Client: What chemical problem does this site pose? The target is a PemK/MazF family toxin of a type II toxin-antitoxin system from Negativicoccus succinicivorans.

Target sequence: MEIGEWEVWWAFVKFEDSSQIKRRPVLILGTGEIAIIAPLTSHEPRKGYVGEYELRSWQKVGLSKPSVIRLSKKGKINSKYLDCKIGVLPGGDIERIKIVMEFHQL

Starting nanobody: QVQLVETGGGLVQPGGSLKLSCAASGSTSGITAVGWYRQAPGKQRELVATMEGDVPTISEDSVKGRFTISRDNAKNTVYLQMNSLKPEDTAVYYCNALADFGPLRRYWGQGTQVTVSS

In silico complex, binder last:
């Protein structure tokens, strides 16, 4: 399975408030057998968290709704739980995300 | 274009408190986040705290529970309240802002010296 940095993928993710595994979009921030990912949501940015990045080009990526990337929720996942590729972030969003992550040291 | 001016630094005894201010001027409506960095002599600049909107984060473990970041929107000012100060907190403290003018831009203040000594 070929995964690339800055790609958006469907992934099977277990939620902390439930034993339920759900299929959710994630941003790939690091590749390998253990991938580094940040989750996406269609909900409004949450209060109490920095790095709630409102994705400017969600349609070009292939998402069906305006989406927020939760950079403060960056984590590790075994890459076998990545299901299928949705798309790739445009360069403009990549540049902005890098600046936001540097600013907050995420 | 954004200008940042830090104030409130000075000499304080261990255990004391200081409140730093970062006043922003210029195109301040574009500011999305403000942060405090510090640089001690001979060390690299390190992030202390950030604030995005009304969301504070304390980034440096050694200051958690002692430092608080807050803001006053009416004055375009962000504060760093520093309590229980220790000699190792001695540094130049810099304000930093992230502003969205289409491109994201970072702006730095000139810094304010904090010295914690007997």
């Amino acid at each position: 399975m070929e995964i690339g940095e800055w790609e958006v993928w469907w992934a099977f993710v277990k939620f902390e408030d439930s034993s339920q595994i759900k299929r959710r979009p994630v941003l790939i921030l690091g590749t390998g057998e253990i991938a580094i990912i940040a989750p996406l949501t269609s909900h409004e940015p949450r209060k109490g968290y920095v790095g709630e990045y409102e994705l400017r080009s969600w349609q070009k990526v292939g998402l069906s709704k305006p989406s927020v990337i939760r950079l403060s929720k960056k984590g590790k996942i075994n890459s076998k739980y990545l299901d299928c590729k949705i798309g790739v972030l445009p360069g403009g969003d990549i540049e902005r995300i890098k600046i936001v992550m540097e600013f907050h040291q995420l | 274009q954004v200008q940042l001016v830090e104030t409130g630094g000075g000499l304080v005894q261990p255990g004391g408190s200081l409140k730093l201010s970062c006043a922003a001027s210029g195109s301040t409506s574009g500011i999305t986040a403000v942060g405090w960095y510090r640089q001690a002599p001979g060390k690299q600049r390190e992030l202390v705290a950030t604030m995005e909107g009304d969301v504070p984060t304390i980034s440096e473990d050694s200051v958690k529970g002692r430092f608080t970041i807050s803001r006053d929107n009416a004055k375009n000012t962000v504060y760093l309240q520093m309590n229980s100060l220790k000699p190792e907190d001695t540094a130049v403290y810099y304000c930093n802002a992230l502003a969205d003018f289409g491109p994201l831009r970072r702006y730095w203040g000139q810094g304010t010296q904090v010295t914690v000594s007997s």

Consultant: The binder must cover a greasy helical patch, the target's I99, V100 and F103, while satisfying charged R96, polar H104 and the backbone of a loop around V50. Numbering is sequential along each chain, without an antibody scheme. All structures and binding effects here are computed, and none has been tested experimentally. Each round mutates the parent sequence, the best binder so far.

Client: What about V34Y with D100F? Binder V34 grazes target F103, and D100 in CDR3 forms a salt bridge with target R96.

Consultant: Predicted affinity decreases sharply, and no reliable complex emerges. Losing the charge pair may contribute, but this round cannot separate the mutations.

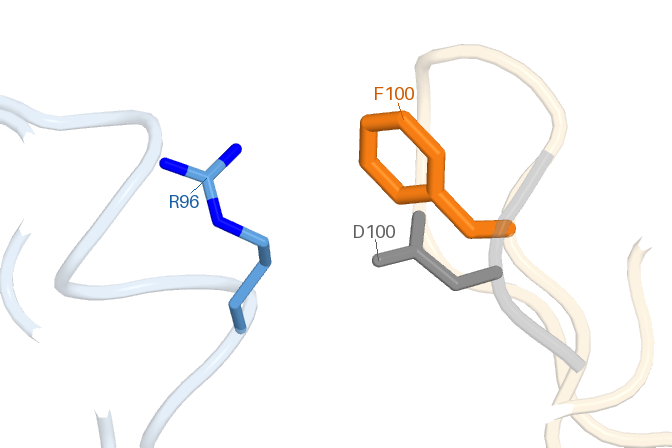
D100F beside target R96, with the old side chain gray, the new one orange and the target blue. The close-ups each come from a single predicted structure, whose polar contacts are dashed; only those that persist from model to model count as bonds in the text.

Client: And D100L alone, replacing that same partner of target R96?

Consultant: It is predicted to bind far worse, with no dependable pose. Leucine is close to aspartate in size but cannot pair with arginine, suggesting that charge or polarity matters here.

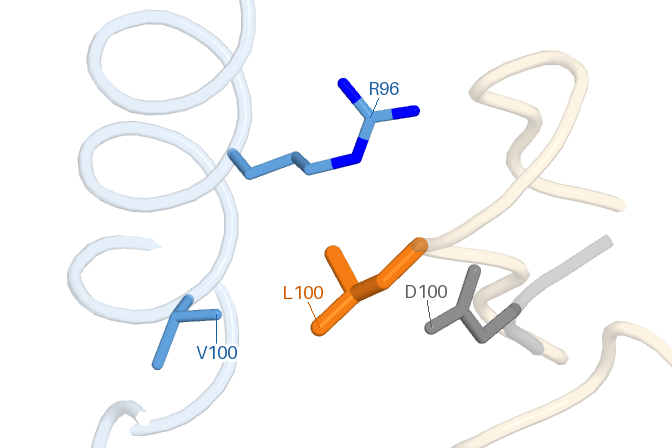
D100L with target R96 and V100.

Client: How about G35K with A97L? Both original residues only brush target F103.

Consultant: Predicted affinity is about unchanged, so the parent stays. K35 lies against F103 and hydrogen-bonds to its backbone, while L97 remains peripheral. Binder E52 gains a hydrogen bond to target H104, but binder L47 loses its packing with H104 and Q105, and binder T50 with F103. Gains and losses may cancel.

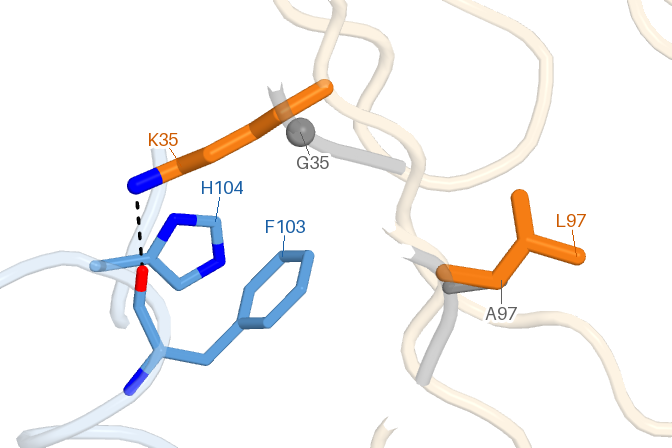
G35K and A97L with target F103 and H104.

Client: What does G35F do at that glycine near target F103?

Consultant: The calculation strongly disfavors it and cannot place the binder reliably. A rigid ring may not fit where flexible lysine can.

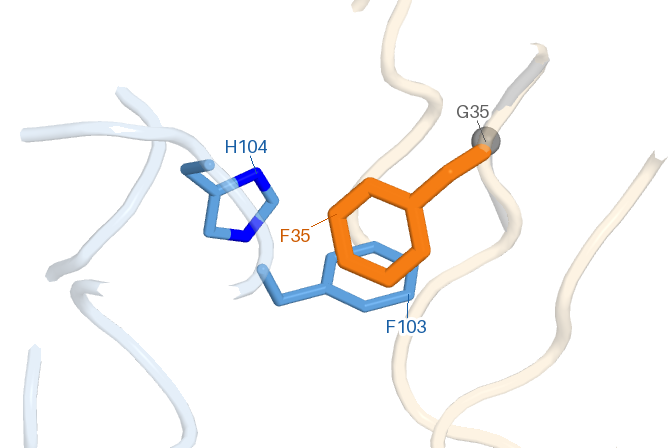
G35F overlaid on the earlier pose, with target F103 and H104.

Client: Binder E52 in CDR2 rests against target V50 and hydrogen-bonds to the backbone of G51. What about E52I?

Consultant: It is expected to hurt badly, and the binding mode becomes uncertain. Isoleucine could suit a valine neighbor, but its side chain cannot accept the hydrogen bond that probably anchors this loop.

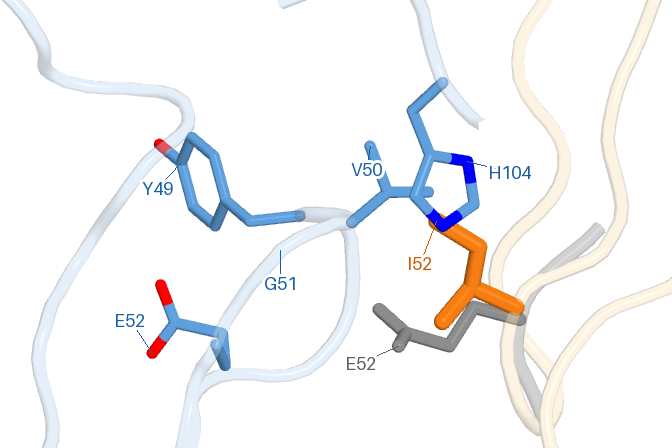
E52I overlaid on the earlier pose, with target Y49, V50, G51, E52 and H104.

Client: Suppose E52F replaces that loop contact, together with S59N, whose serine skims target H104?

Consultant: Predicted affinity falls steeply, leaving no trustworthy pose. That fits a need for the glutamate, although S59N could share the blame.

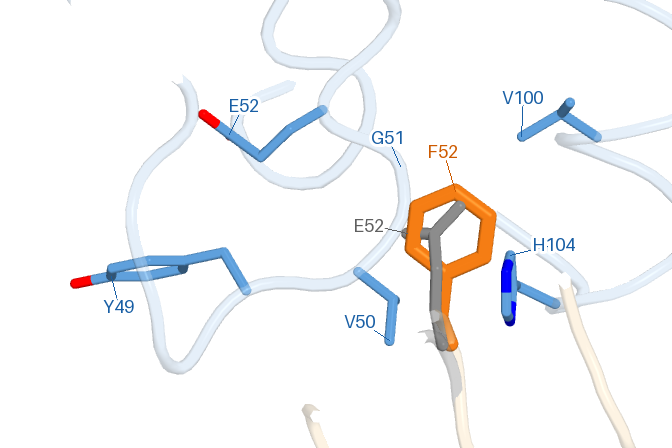
E52F overlaid on the earlier pose, with target Y49 to E52, V100 and H104.

Client: What about I58V with A97L? Binder I58 has no consistent target contact, and A97 is at the edge of target F103.

Consultant: The pair is predicted to bind better, and both enter the parent sequence. V58 just reaches target V50, and L97 still only grazes F103. Packing against V50 passes from binder V55 to T57, so a small CDR2 adjustment may be responsible, but neither mutation can be credited alone.

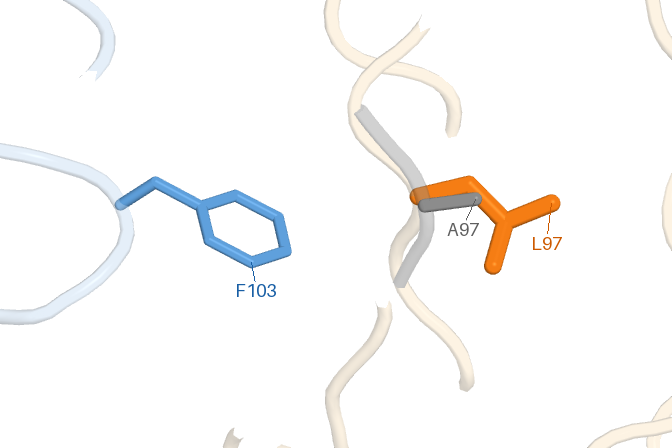
A97L with target F103.

Client: And A33F with G102M? Binder A33 sits against target F103, and the G102 backbone hydrogen-bonds to target R96.

Consultant: They are heavily disfavored by the calculation, with no credible pose. The ring might crowd F103, or methionine might disturb a CDR3 shape that needs glycine.

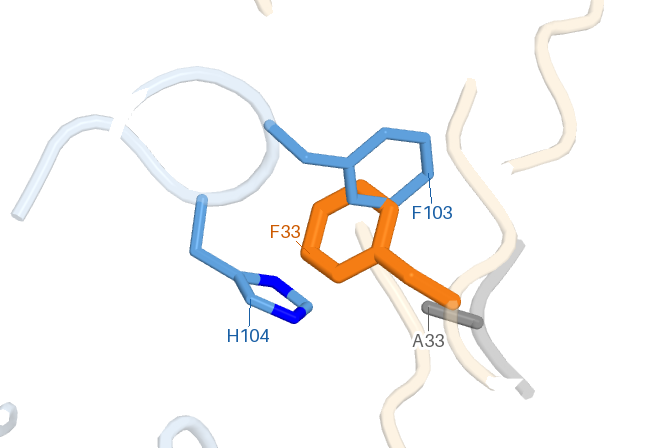
A33F overlaid on the earlier pose, with target F103 and H104.

Client: How does D100S fare at the salt bridge with target R96?

Consultant: Predicted affinity decreases. Serine hardly reaches R96. Taken with leucine, this suggests that polarity alone is insufficient and the negative charge matters.

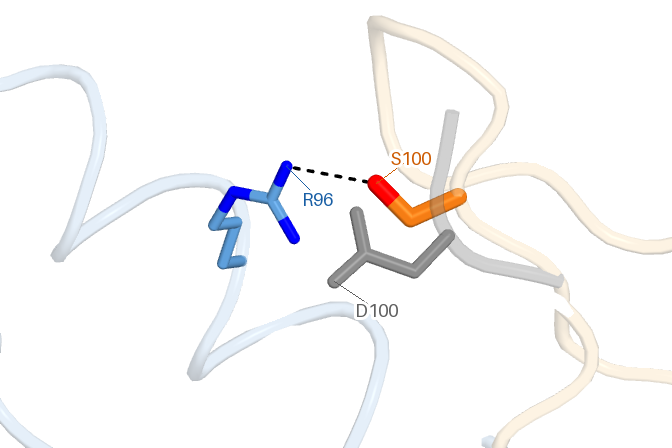
D100S with target R96.

Client: Binder V55 in CDR2 now leans on target G48. What does V55T do?

Consultant: It is expected to help and is carried forward. T55 makes only glancing contact with G48, so the contacts do not explain the gain. Possibly a hydroxyl suits this loop edge better than a methyl.

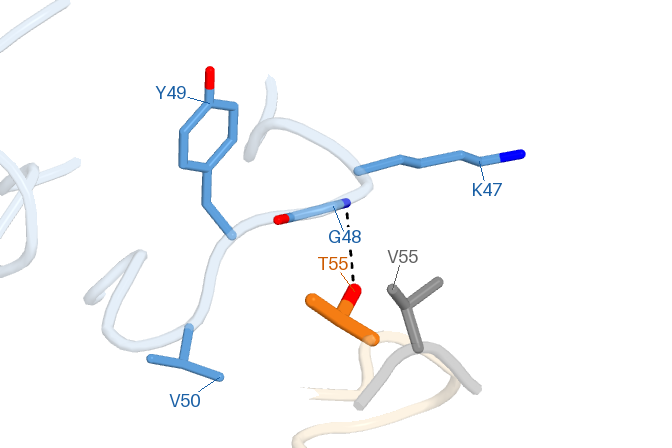
V55T with target K47, G48, Y49 and V50.

Client: In this parent, R106 in CDR3 forms a salt bridge with target E102 and lies against F103. What about R106Y?

Consultant: That variant is predicted to bind worse. Tyrosine contacts target I99 and F103, and binder T55 picks up target V50, but the added packing apparently fails to repay the lost charge pair.

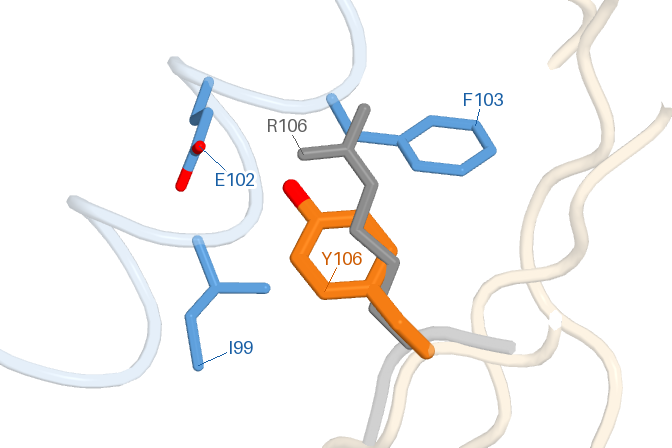
R106Y with target I99, E102 and F103.

Client: And R105S next door, where the arginine has no lasting target contact?

Consultant: The calculation disfavors it. Serine makes no steady contact either, so any cause is presumably indirect, perhaps loop shape or overall charge.

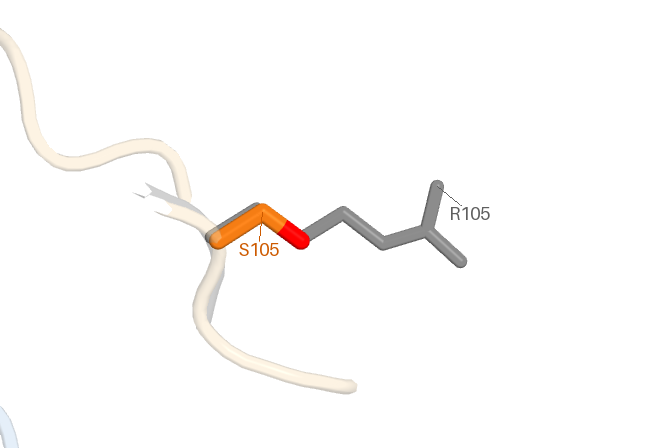
R105S, with no target residue close enough to draw.

Client: Binder L104 in CDR3 nestles against target R96 and I99. What happens with L104F?

Consultant: Predicted affinity goes down. Phenylalanine keeps both neighbors and adds target V100, so more contact does not ensure a better fit. Leucine's shape may simply match this helix better.

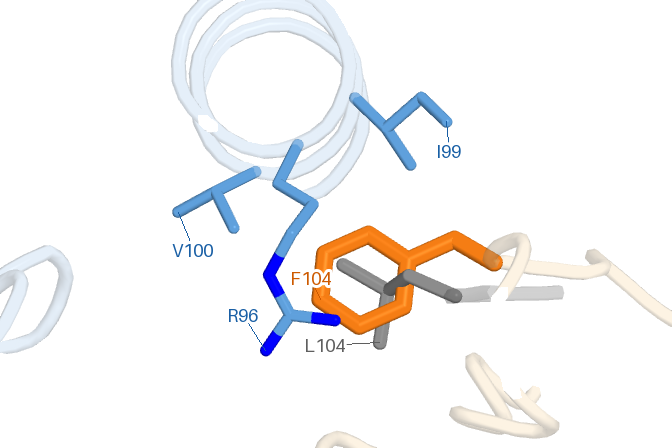
L104F with target R96, I99 and V100.

Client: What about G35R with T50I? Binder G35 brushes target F103, while T50 in CDR2 contacts that ring and hydrogen-bonds to target H104.

Consultant: Together they are expected to hurt severely, and no reliable pose remains. Arginine may be hard to accommodate, and isoleucine lacks the bonding hydroxyl. Either or both could be responsible.

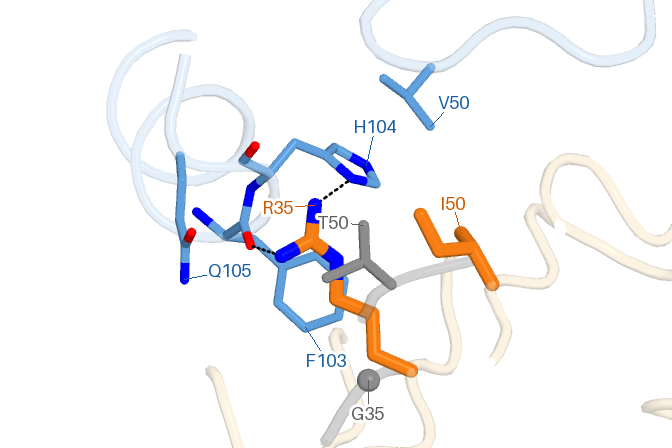
G35R and T50I with target V50, F103, H104 and Q105.

Client: Binder N96, at the start of CDR3, also touches target F103. How does N96T do?

Consultant: Predicted affinity increases, and T96 joins the parent sequence. It stays against F103, while binder framework residue Y37 gains a hydrogen bond to target Q105. Threonine's methyl may suit the ring better than an amide does, and the new bond may contribute.

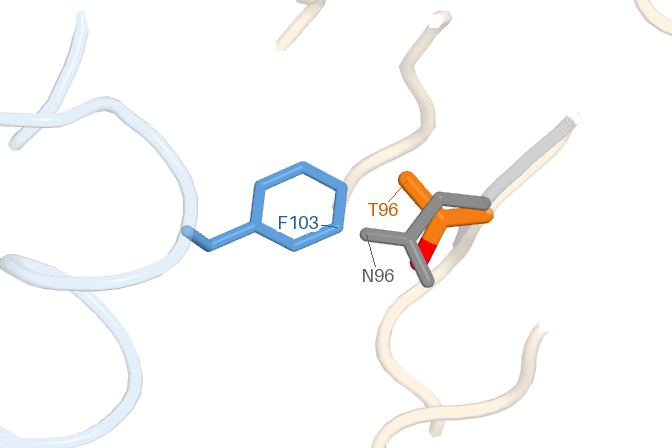
N96T with target F103.

Client: And T50S? Binder T50 currently meets target F103 and H104, with a hydrogen bond to the histidine.

Consultant: It is predicted to bind about equally, so T50 stays. Serine loses the packing but keeps the bond to H104, suggesting that the hydroxyl matters more than the methyl.

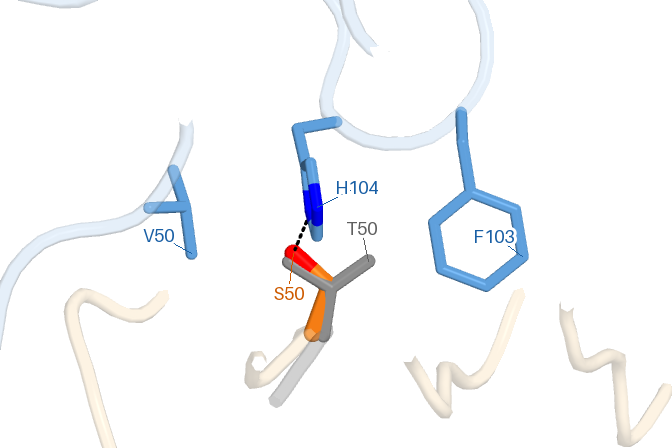
T50S with target V50, F103 and H104.

Client: What of M51F in CDR2, where methionine scarcely reaches target H104?

Consultant: It is expected to hurt. F51 has no consistent target contact, and the interface offers little explanation. The ring may disturb the nanobody's own packing.

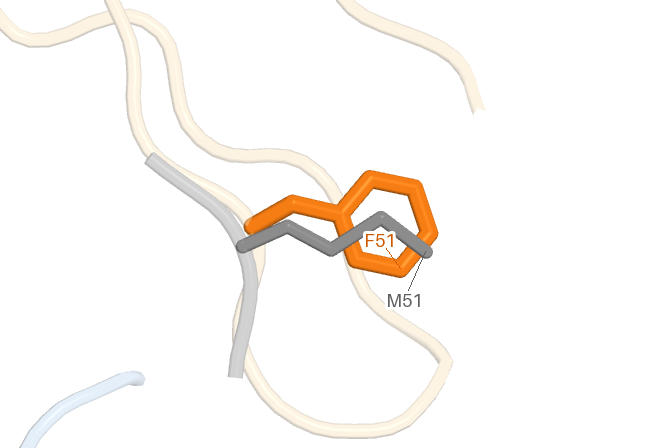
M51F, with no target residue close enough to draw.

Client: How does G35F behave in the current parent, where the glycine still grazes target F103?

Consultant: It is predicted to bind far worse, again without a dependable pose. The intervening mutations apparently open no room for the ring.

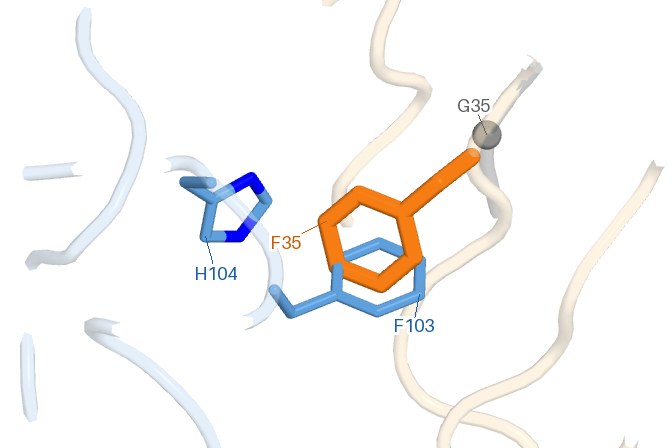
G35F overlaid on the parent's pose, with target F103 and H104.

Client: And G35W, at the same spot beside target F103?

Consultant: Predicted affinity decreases greatly, and the binder's placement is uncertain. Tryptophan is larger still, which fits a space that excludes broad, rigid groups.

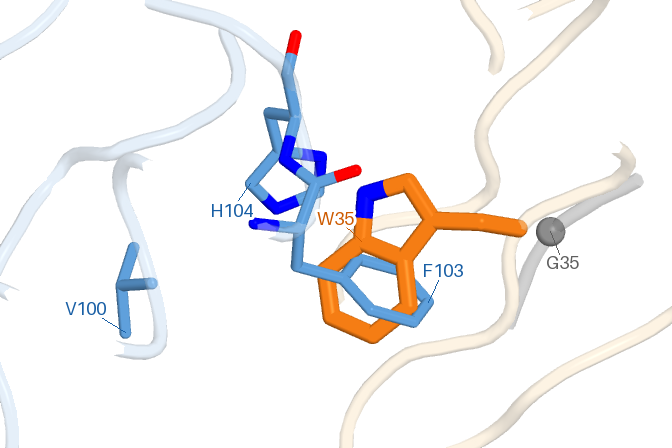
G35W overlaid on the earlier pose, with target V100, F103 and H104.

Client: Which design comes out best overall?

Consultant: The one carrying V55T, I58V, N96T and A97L. It is predicted to bind far better than the start, with a confidently modeled interface.

Final sequence: QVQLVETGGGLVQPGGSLKLSCAASGSTSGITAVGWYRQAPGKQRELVATMEGDTPTVSEDSVKGRFTISRDNAKNTVYLQMNSLKPEDTAVYYCTLLADFGPLRRYWGQGTQVTVSS

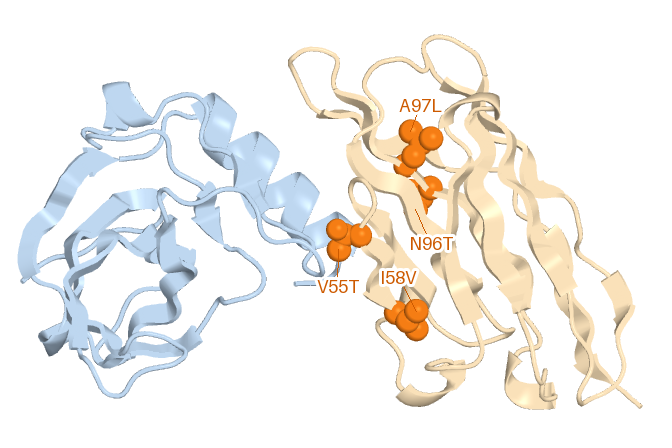
The final complex, with the target pale blue, the binder pale orange and side chains that differ from the start as orange spheres.

Client: So what does this target want from a binder?

Consultant: The predictions favor compact side chains around target F103, namely binder A33, T50 and T96, with leucines at 98 and 104 covering the helix's hydrophobic face. They also favor specific polar partners around that patch. Binder D100 and the G102 backbone hold target R96. Binder E52 bonds to the target's G51 backbone and H104, and a hydroxyl at binder position 50 also serves that histidine. Binder Y37 bonds to target Q105 and the backbone of E102 and F103, while binder T55 and T57 meet the target loop at G48 and V50.

The calculation also prefers keeping the binder's M51, R105 and R106. It argues against replacing the acids at 52 and 100 with hydrophobic residues, and against aromatic rings at binder positions 35 and 104. The predicted gains come from modest aliphatic or hydroxyl-bearing substitutions that leave the polar anchors in place.